The target is a putative pterin-4-alpha-carbinolamine dehydratase from Ephemeroptericola cinctiostellae, or possibly one domain of it. The binder, a nanobody, is modelled against a site formed mainly by beta strands and nearby loops.

Target sequence: MVDVSDELKNSVECLSGWDHDVLFSMIHKTFVFKNFNQAFGFMTRVALYAEQVNHHPDWRNAWNTVHVILTTVDVGGLTIKDVAMAEFMDGVHSQIQAF

Starting nanobody: DVQLQASGGGSVQAGGSLRLSCVASQNIADFLVMGWYRQVPGSQRERVALIMLRGTYYAGSVEGRFTISRDNAKNSIYLQMNNLKPEDSAVYYCRALRGKGYWGQGTQVTVSS

A model of the two together, with the target as the first chain:
Amino acid sequence: MVDVSDELKNSVECLSGWDHDVLFSMIHKTFVFKNFNQAFGFMTRVALYAEQVNHHPDWRNAWNTVHVILTTVDVGGLTIKDVAMAEFMDGVHSQIQAF
Amino acid sequence: DVQLQASGGGSVQAGGSLRLSCVASQNIADFLVMGWYRQVPGSQRERVALIMLRGTYYAGSVEGRFTISRDNAKNSIYLQMNNLKPEDSAVYYCRALRGKGYWGQGTQVTVSS
Repeated sequence: MVDVSDELKNSVECLSGWDHDVLFSMIHKTFVFKNFNQAFGFMTRVALYAEQVNHHPDWRNAWNTVHVILTTVDVGGLTIKDVAMAEFMDGVHSQIQAF
Repeated sequence: DVQLQASGGGSVQAGGSLRLSCVASQNIADFLVMGWYRQVPGSQRERVALIMLRGTYYAGSVEGRFTISRDNAKNSIYLQMNNLKPEDSAVYYCRALRGKGYWGQGTQVTVSS
């Protein structure tokens, strides 16, 4: 059986721009966009994914900025769902910045 | 650069109540998460309660008895501790996340049987 803890740790360390707070057992990142339309579009795309995977971020938006916290509360820490969400958010962010 | 000051500890009999306060030097509306930890001598600090933008979370051993809250106007979070038990005796620390984690000084809670 693969050691999920080691794979999770490696996946978290490979995330670019995410800060890992070990004591709170969460990762967090701030996304800044050109304008509100881009920030809201980012959140809308992520929200659809969040419903599909039944895993939701703790986040807030002010104008062009989105502040994100990811953790799996029922587990009391990080899971692969948090890493997958972080990767999805990074992908959406990159797609928006490419245009 | 963020300073946290915890207070409100003391001695009470089992079944009693205490309210801990943690005052921040910075506007707490900007913090992503704040919380309370406790430590018994010889053990690691354990998480007691968190308050996040989305909601609050508690350790199983305190759920239903402790309530974390925040007052942005006073730059403070609180821990209301009811129906205290001897096993709740510990040094309590507040912690906050704003880019990195910050600790407050501890406040002693002692619950006698």

Residues are numbered sequentially along each chain, without an antibody numbering scheme. All structures and effects described here are computed, not measured, and may not reflect real binding.

The site includes a hydrophobic patch of target Leu23, Phe24 and Met26, with Asp21 alongside, and a strand carrying Asp58, Trp59 and Arg60. The starting nanobody meets the patch with framework residues and all three binding loops (CDR1 to CDR3), and the strand with CDR1 and CDR2. Each variant is built from and compared with the running best, initially this starting design.

The CDR3 mutation R95H is predicted to bind more weakly and is dropped. Binder Arg95 forms a salt bridge with target Asp21 and lies against Leu23 and Phe24, whereas the histidine variant cannot be placed reliably on the target. Histidine is shorter and mostly neutral, so it probably cannot maintain the charge pair.

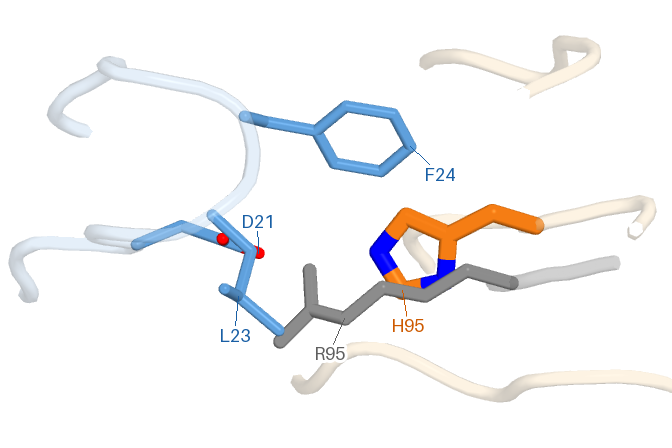
R95H beside target Asp21, Leu23 and Phe24, with the old side chain gray, the new one orange and target residues blue. Dashes in these pictures mark polar contacts in a single prediction; the text follows the consensus of the predictions, so the two can differ.

L50S, in CDR2, is expected to enhance affinity and becomes the running best. Serine touches target Phe24, as leucine did. Nearby, binder Tyr57 shifts from target Val73 to Gly76, and binder Met52 loses Met26. A gain from a smaller, polar residue beside an aromatic ring suggests that leucine was crowded in this setting.

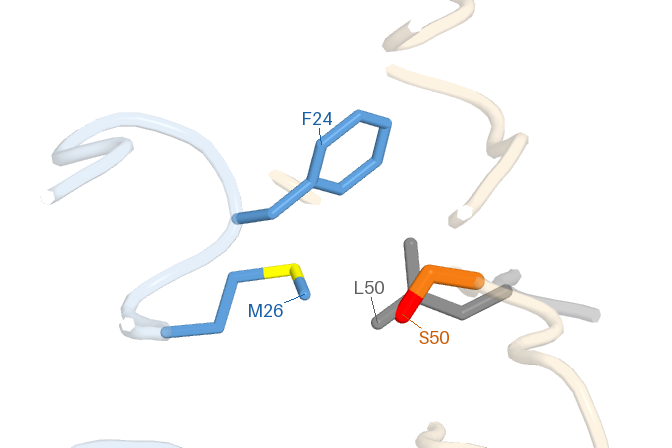
L50S with target Phe24 and Met26.

With G99K in CDR3, the nanobody is predicted to bind more tightly, and the mutation is kept. Neither residue makes lasting contact with the target. Binder Met52 regains target Met26 and binder Leu53 meets Asp58, while binder Leu97 loses His28. Any benefit appears indirect, perhaps through the conformation of the loop.

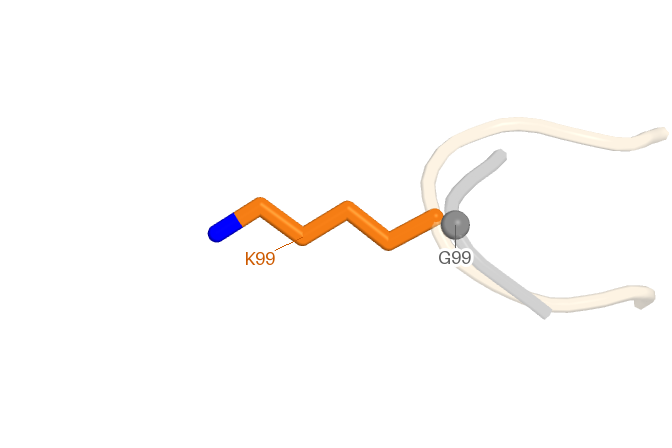
G99K, with no target residue close enough to be drawn.

R54V, in CDR2, is expected to enhance affinity and is carried forward. The starting design's salt bridge between binder Arg54 and target Asp58 is already absent from the running best, leaving a backbone hydrogen bond that valine preserves. Binder Met52 trades target Met26 for Asp58, binder Leu97 picks up Met26, and binder Leu32 loses Ile69. A compact side chain may help the loop settle against the strand.

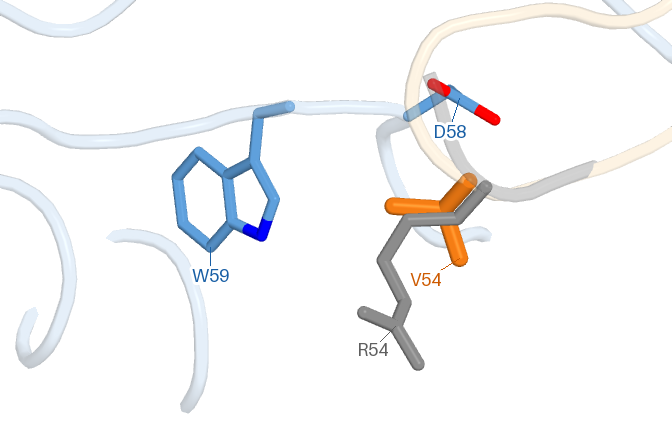
R54V with target Asp58 and Trp59.

The CDR1 variant M34I is predicted to bind much more weakly and is discarded. Both residues only graze target Phe24, but binder Met52 loses its contact with Asp58. This position usually points into a nanobody's core, where a beta-branched side chain could displace the adjoining loops.

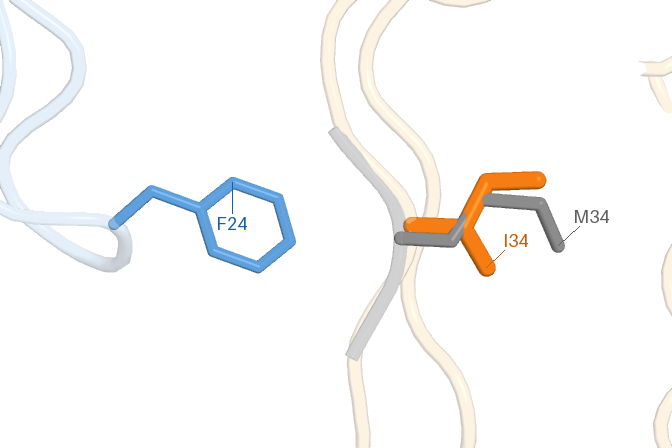
M34I with target Phe24.

Together, A29F/R98K are expected to enhance affinity, giving a new running best. In CDR1, Phe29 keeps the backbone hydrogen bond to target Arg60 and adds side-chain contact with it, a pairing that suits an aromatic ring. Position 98 in CDR3 stays clear of the target, and binder Leu97 loses Met26. The new ring is the more visible explanation, but the two mutations are not tested separately.

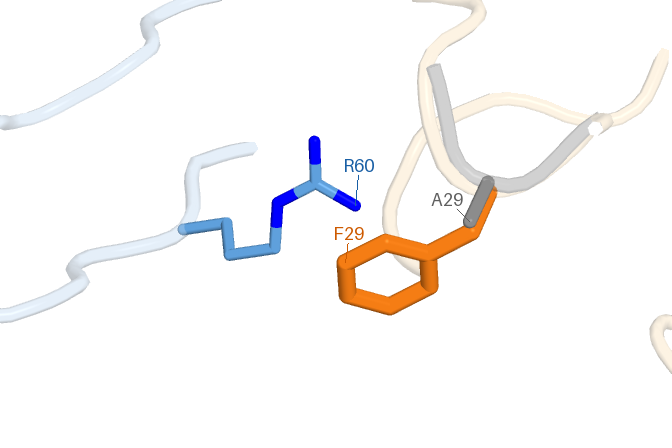
A29F with target Arg60.

The reversion S50L is predicted to bind far more weakly, so serine stays. Leucine still reaches target Phe24, but binder Arg47 loses its packing against that ring and binder Met52 loses Thr71. The larger side chain seems to push its neighbors out of place.

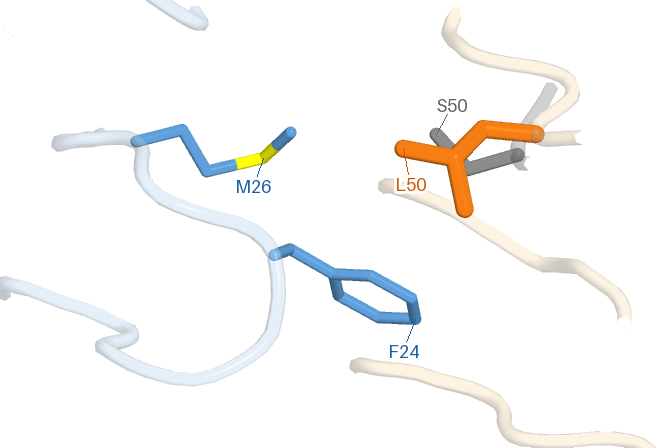
S50L with target Phe24 and Met26.

V33A/S50L/G55S leaves predicted affinity essentially unchanged and is not adopted. Ala33 in CDR1 retains valine's contacts with target Phe24 and Met26, and Leu50 also touches Phe24. Ser55 in CDR2 adds a side-chain hydrogen bond to target Asp58 alongside the backbone one, while binder Met52 loses Asp58. The accompanying mutations thus offset the cost of leucine, possibly through extra room at position 33, the new hydrogen bond, or both.

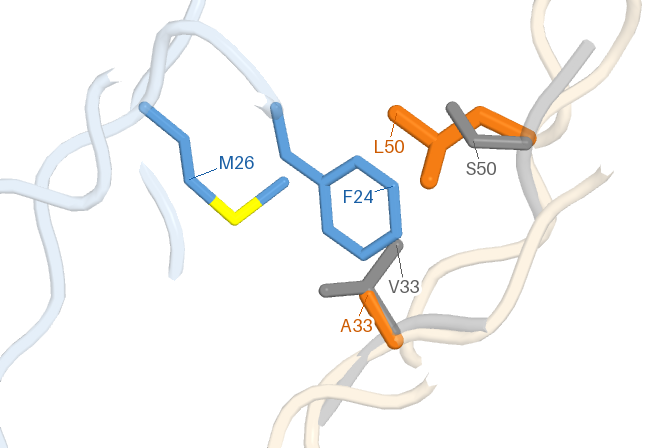
V33A and S50L with target Phe24 and Met26.

R95G is expected to reduce affinity sharply and is rejected. Glycine has no side chain to pair with target Asp21 or to cover Leu23 and Phe24, and no well-defined complex emerges. As with histidine, the result suggests that arginine anchors this edge of the site.

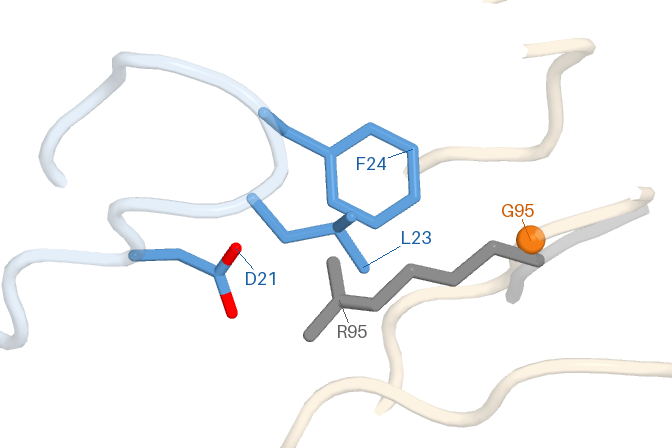
R95G with target Asp21, Leu23 and Phe24.

The variant S50L/G55S/K100T is predicted to bind more weakly and is set aside. Ser55 again hydrogen bonds to target Asp58, binder Leu32 regains Ile69, and position 100 in CDR3 remains off the interface. However, with Leu50 on target Phe24 and Val33 still present, binder Arg47 again loses its packing against Phe24, and binder Met52 loses Asp58 and Thr71. These gains apparently do not make up for the crowding.

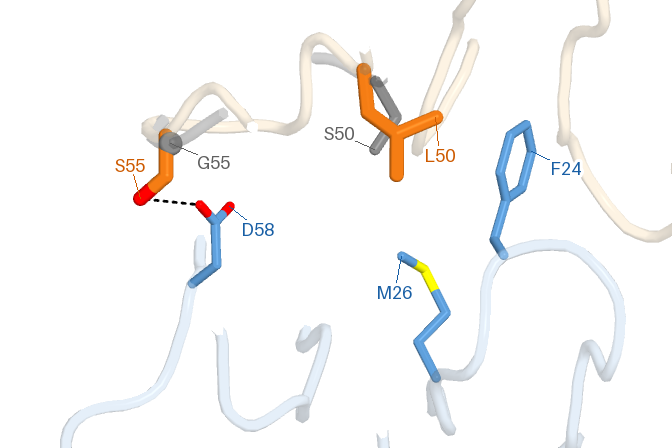
S50L and G55S with target Phe24, Met26 and Asp58.

V33A/S50L/Y57W is expected to enhance affinity, and all three mutations enter the running best. Ala33 and Leu50 now both contact target Phe24 and Met26. In CDR2, the broader ring of Trp57 spans target Val73 and Gly76, where tyrosine reached only Gly76. The individual contributions are unresolved, but leucine has now been tolerated twice alongside Ala33 and disfavored alongside Val33, suggesting that the two positions share limited space.

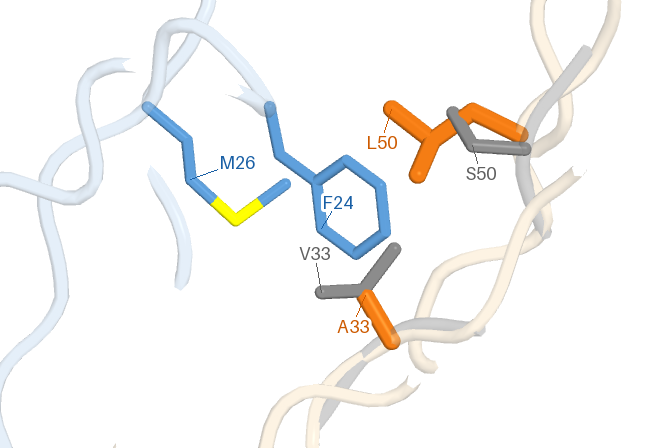
V33A and S50L with target Phe24 and Met26.

For F29L/R95F, the nanobody is predicted to bind much more weakly, and neither mutation is kept. The variant gives up both the aromatic ring against target Arg60 and the salt bridge to Asp21, and its binding mode becomes uncertain. The earlier substitutions at position 95 make the loss of arginine a likely cause, although Leu29 may contribute.

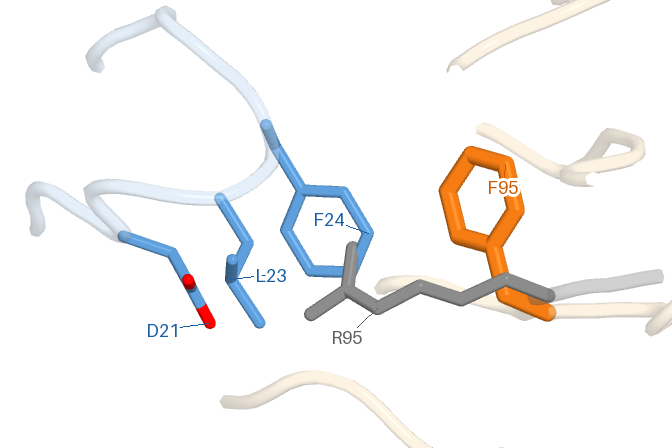
R95F with target Asp21, Leu23 and Phe24.

V54M is expected to reduce affinity, so valine remains. Methionine keeps the backbone hydrogen bond to target Asp58 but lacks the close packing that valine has by now formed there, and binder Met52 also loses Asp58. Like arginine, it may be too long and flexible for this position.

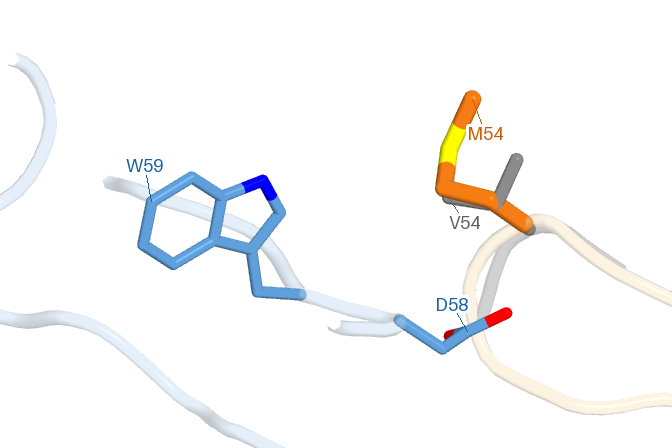
V54M with target Asp58 and Trp59.

With F29H, predicted affinity is about the same, and the running best keeps phenylalanine. Histidine preserves both the backbone hydrogen bond and the side-chain contact with target Arg60. A flat ring may matter more here than hydrophobicity.

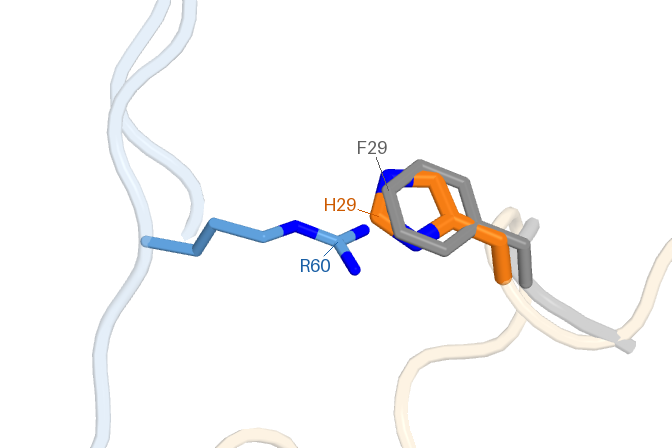
F29H with target Arg60.

The CDR1 pair I28V/A33V is predicted to bind far more weakly and is dropped. Position 28 has no persistent target contact. Val33 still meets target Phe24 and Met26, but binder Met52 loses Asp58 and Thr71. This fits renewed crowding between Val33 and Leu50, though an effect of I28V cannot be excluded.

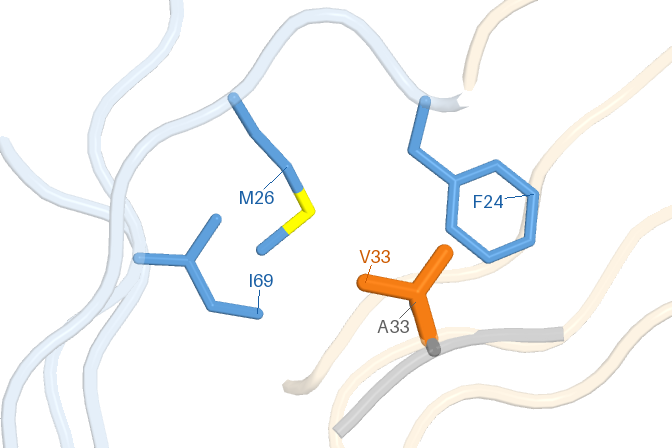
A33V with target Phe24, Met26 and Ile69.

M34P is expected to reduce affinity greatly and is not retained. Binder Met34 only brushes target Phe24, yet the proline variant finds no dependable position on the target. Proline removes a backbone hydrogen-bond donor and restricts the chain, so it probably distorts the support for CDR1.

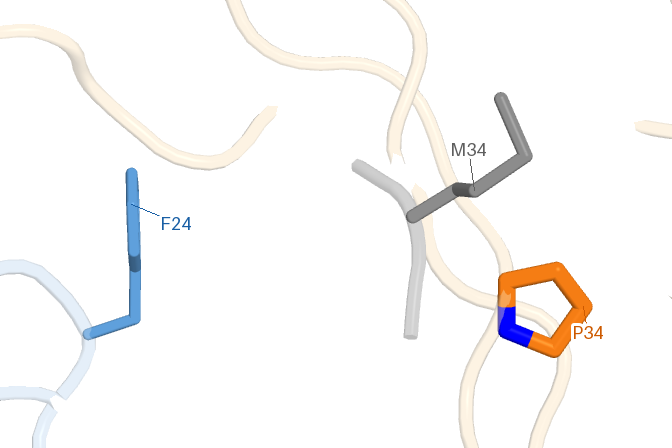
M34P with target Phe24.

The combination L32A/M34I/L53T is predicted to bind much more weakly and is rejected. In CDR2, Leu53 makes a backbone hydrogen bond to target Asp58 and nestles among Asp58, Trp59, Arg60, His67 and Ile69, whereas threonine only skims Asp58. In CDR1, position 32 moves from target His28 to Ile69, and Phe29 loses Arg60 entirely. Binder Met52 loses Ile69, although binder Leu97 gains Met26. Shrinking the two leucines plausibly loosens this side of the interface, but M34I is already strongly unfavorable alone, so their share is unknown.

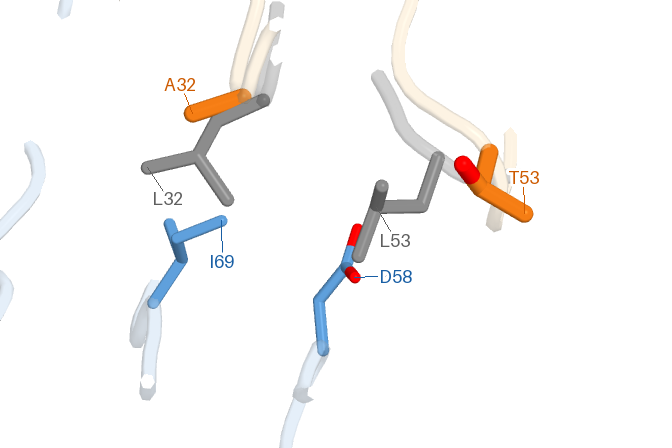
L53T and L32A with target Asp58 and Ile69, the old binder laid onto the new pose.

A33M is expected to reduce affinity markedly, so alanine stays. Methionine contacts the same target residues, Phe24 and Met26, while binder Leu97 gains His28 and binder Met52 loses Asp58. Extra bulk beside Leu50 again appears to disturb CDR2.

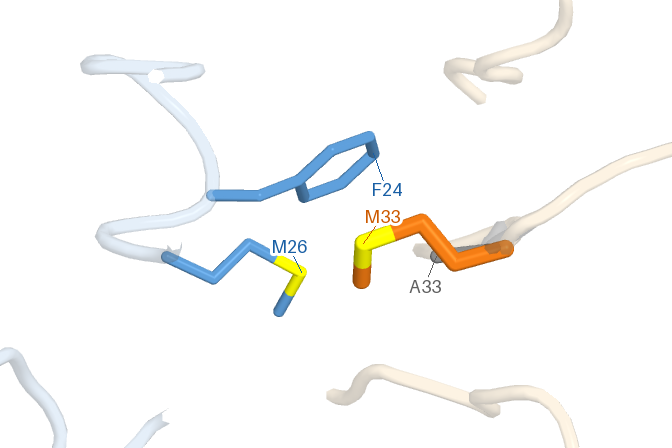
A33M with target Phe24 and Met26.

The best design overall is the one produced by V33A/S50L/Y57W. It differs from the start by A29F/V33A/R54V/Y57W/R98K/G99K, with position 50 back at leucine. It is predicted to bind far more tightly than the starting nanobody, and its interface is modelled with confidence.

Final nanobody: DVQLQASGGGSVQAGGSLRLSCVASQNIFDFLAMGWYRQVPGSQRERVALIMLVGTWYAGSVEGRFTISRDNAKNSIYLQMNNLKPEDSAVYYCRALKKKGYWGQGTQVTVSS

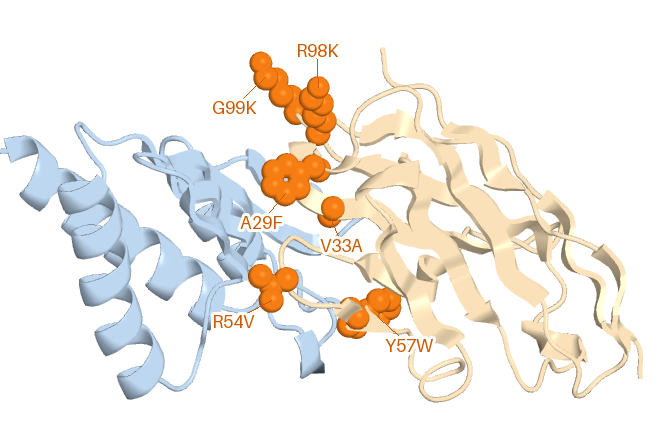
The final complex, with the target pale blue, the binder pale orange and side chains that differ from the start as orange spheres.

For this target, the predictions favor arginine at binder position 95, whose charge pairs with target Asp21 while its long side chain covers Leu23 and Phe24. Binder Tyr37, Arg47, Leu97 and Trp103 surround the same patch, with the first two hydrogen bonding to the target backbone, although none of them is varied. Over target Phe24 and Met26, space appears limited: alanine at binder position 33 suits leucine at 50, whereas valine at 33 does better with serine.

At the target's Asp58 strand, the favored design uses backbone hydrogen bonds from binder positions 53 to 55, hydrophobic Met52 and Leu53, and a compact valine at 54. It also places a ring at position 29 against target Arg60 and tryptophan at 57 over target Val73 and Gly76, though both arrived with other mutations. The predictions disfavor replacing binder Arg95 or Met34, putting a long side chain at 54, and filling positions 33 and 50 with bulky residues at the same time.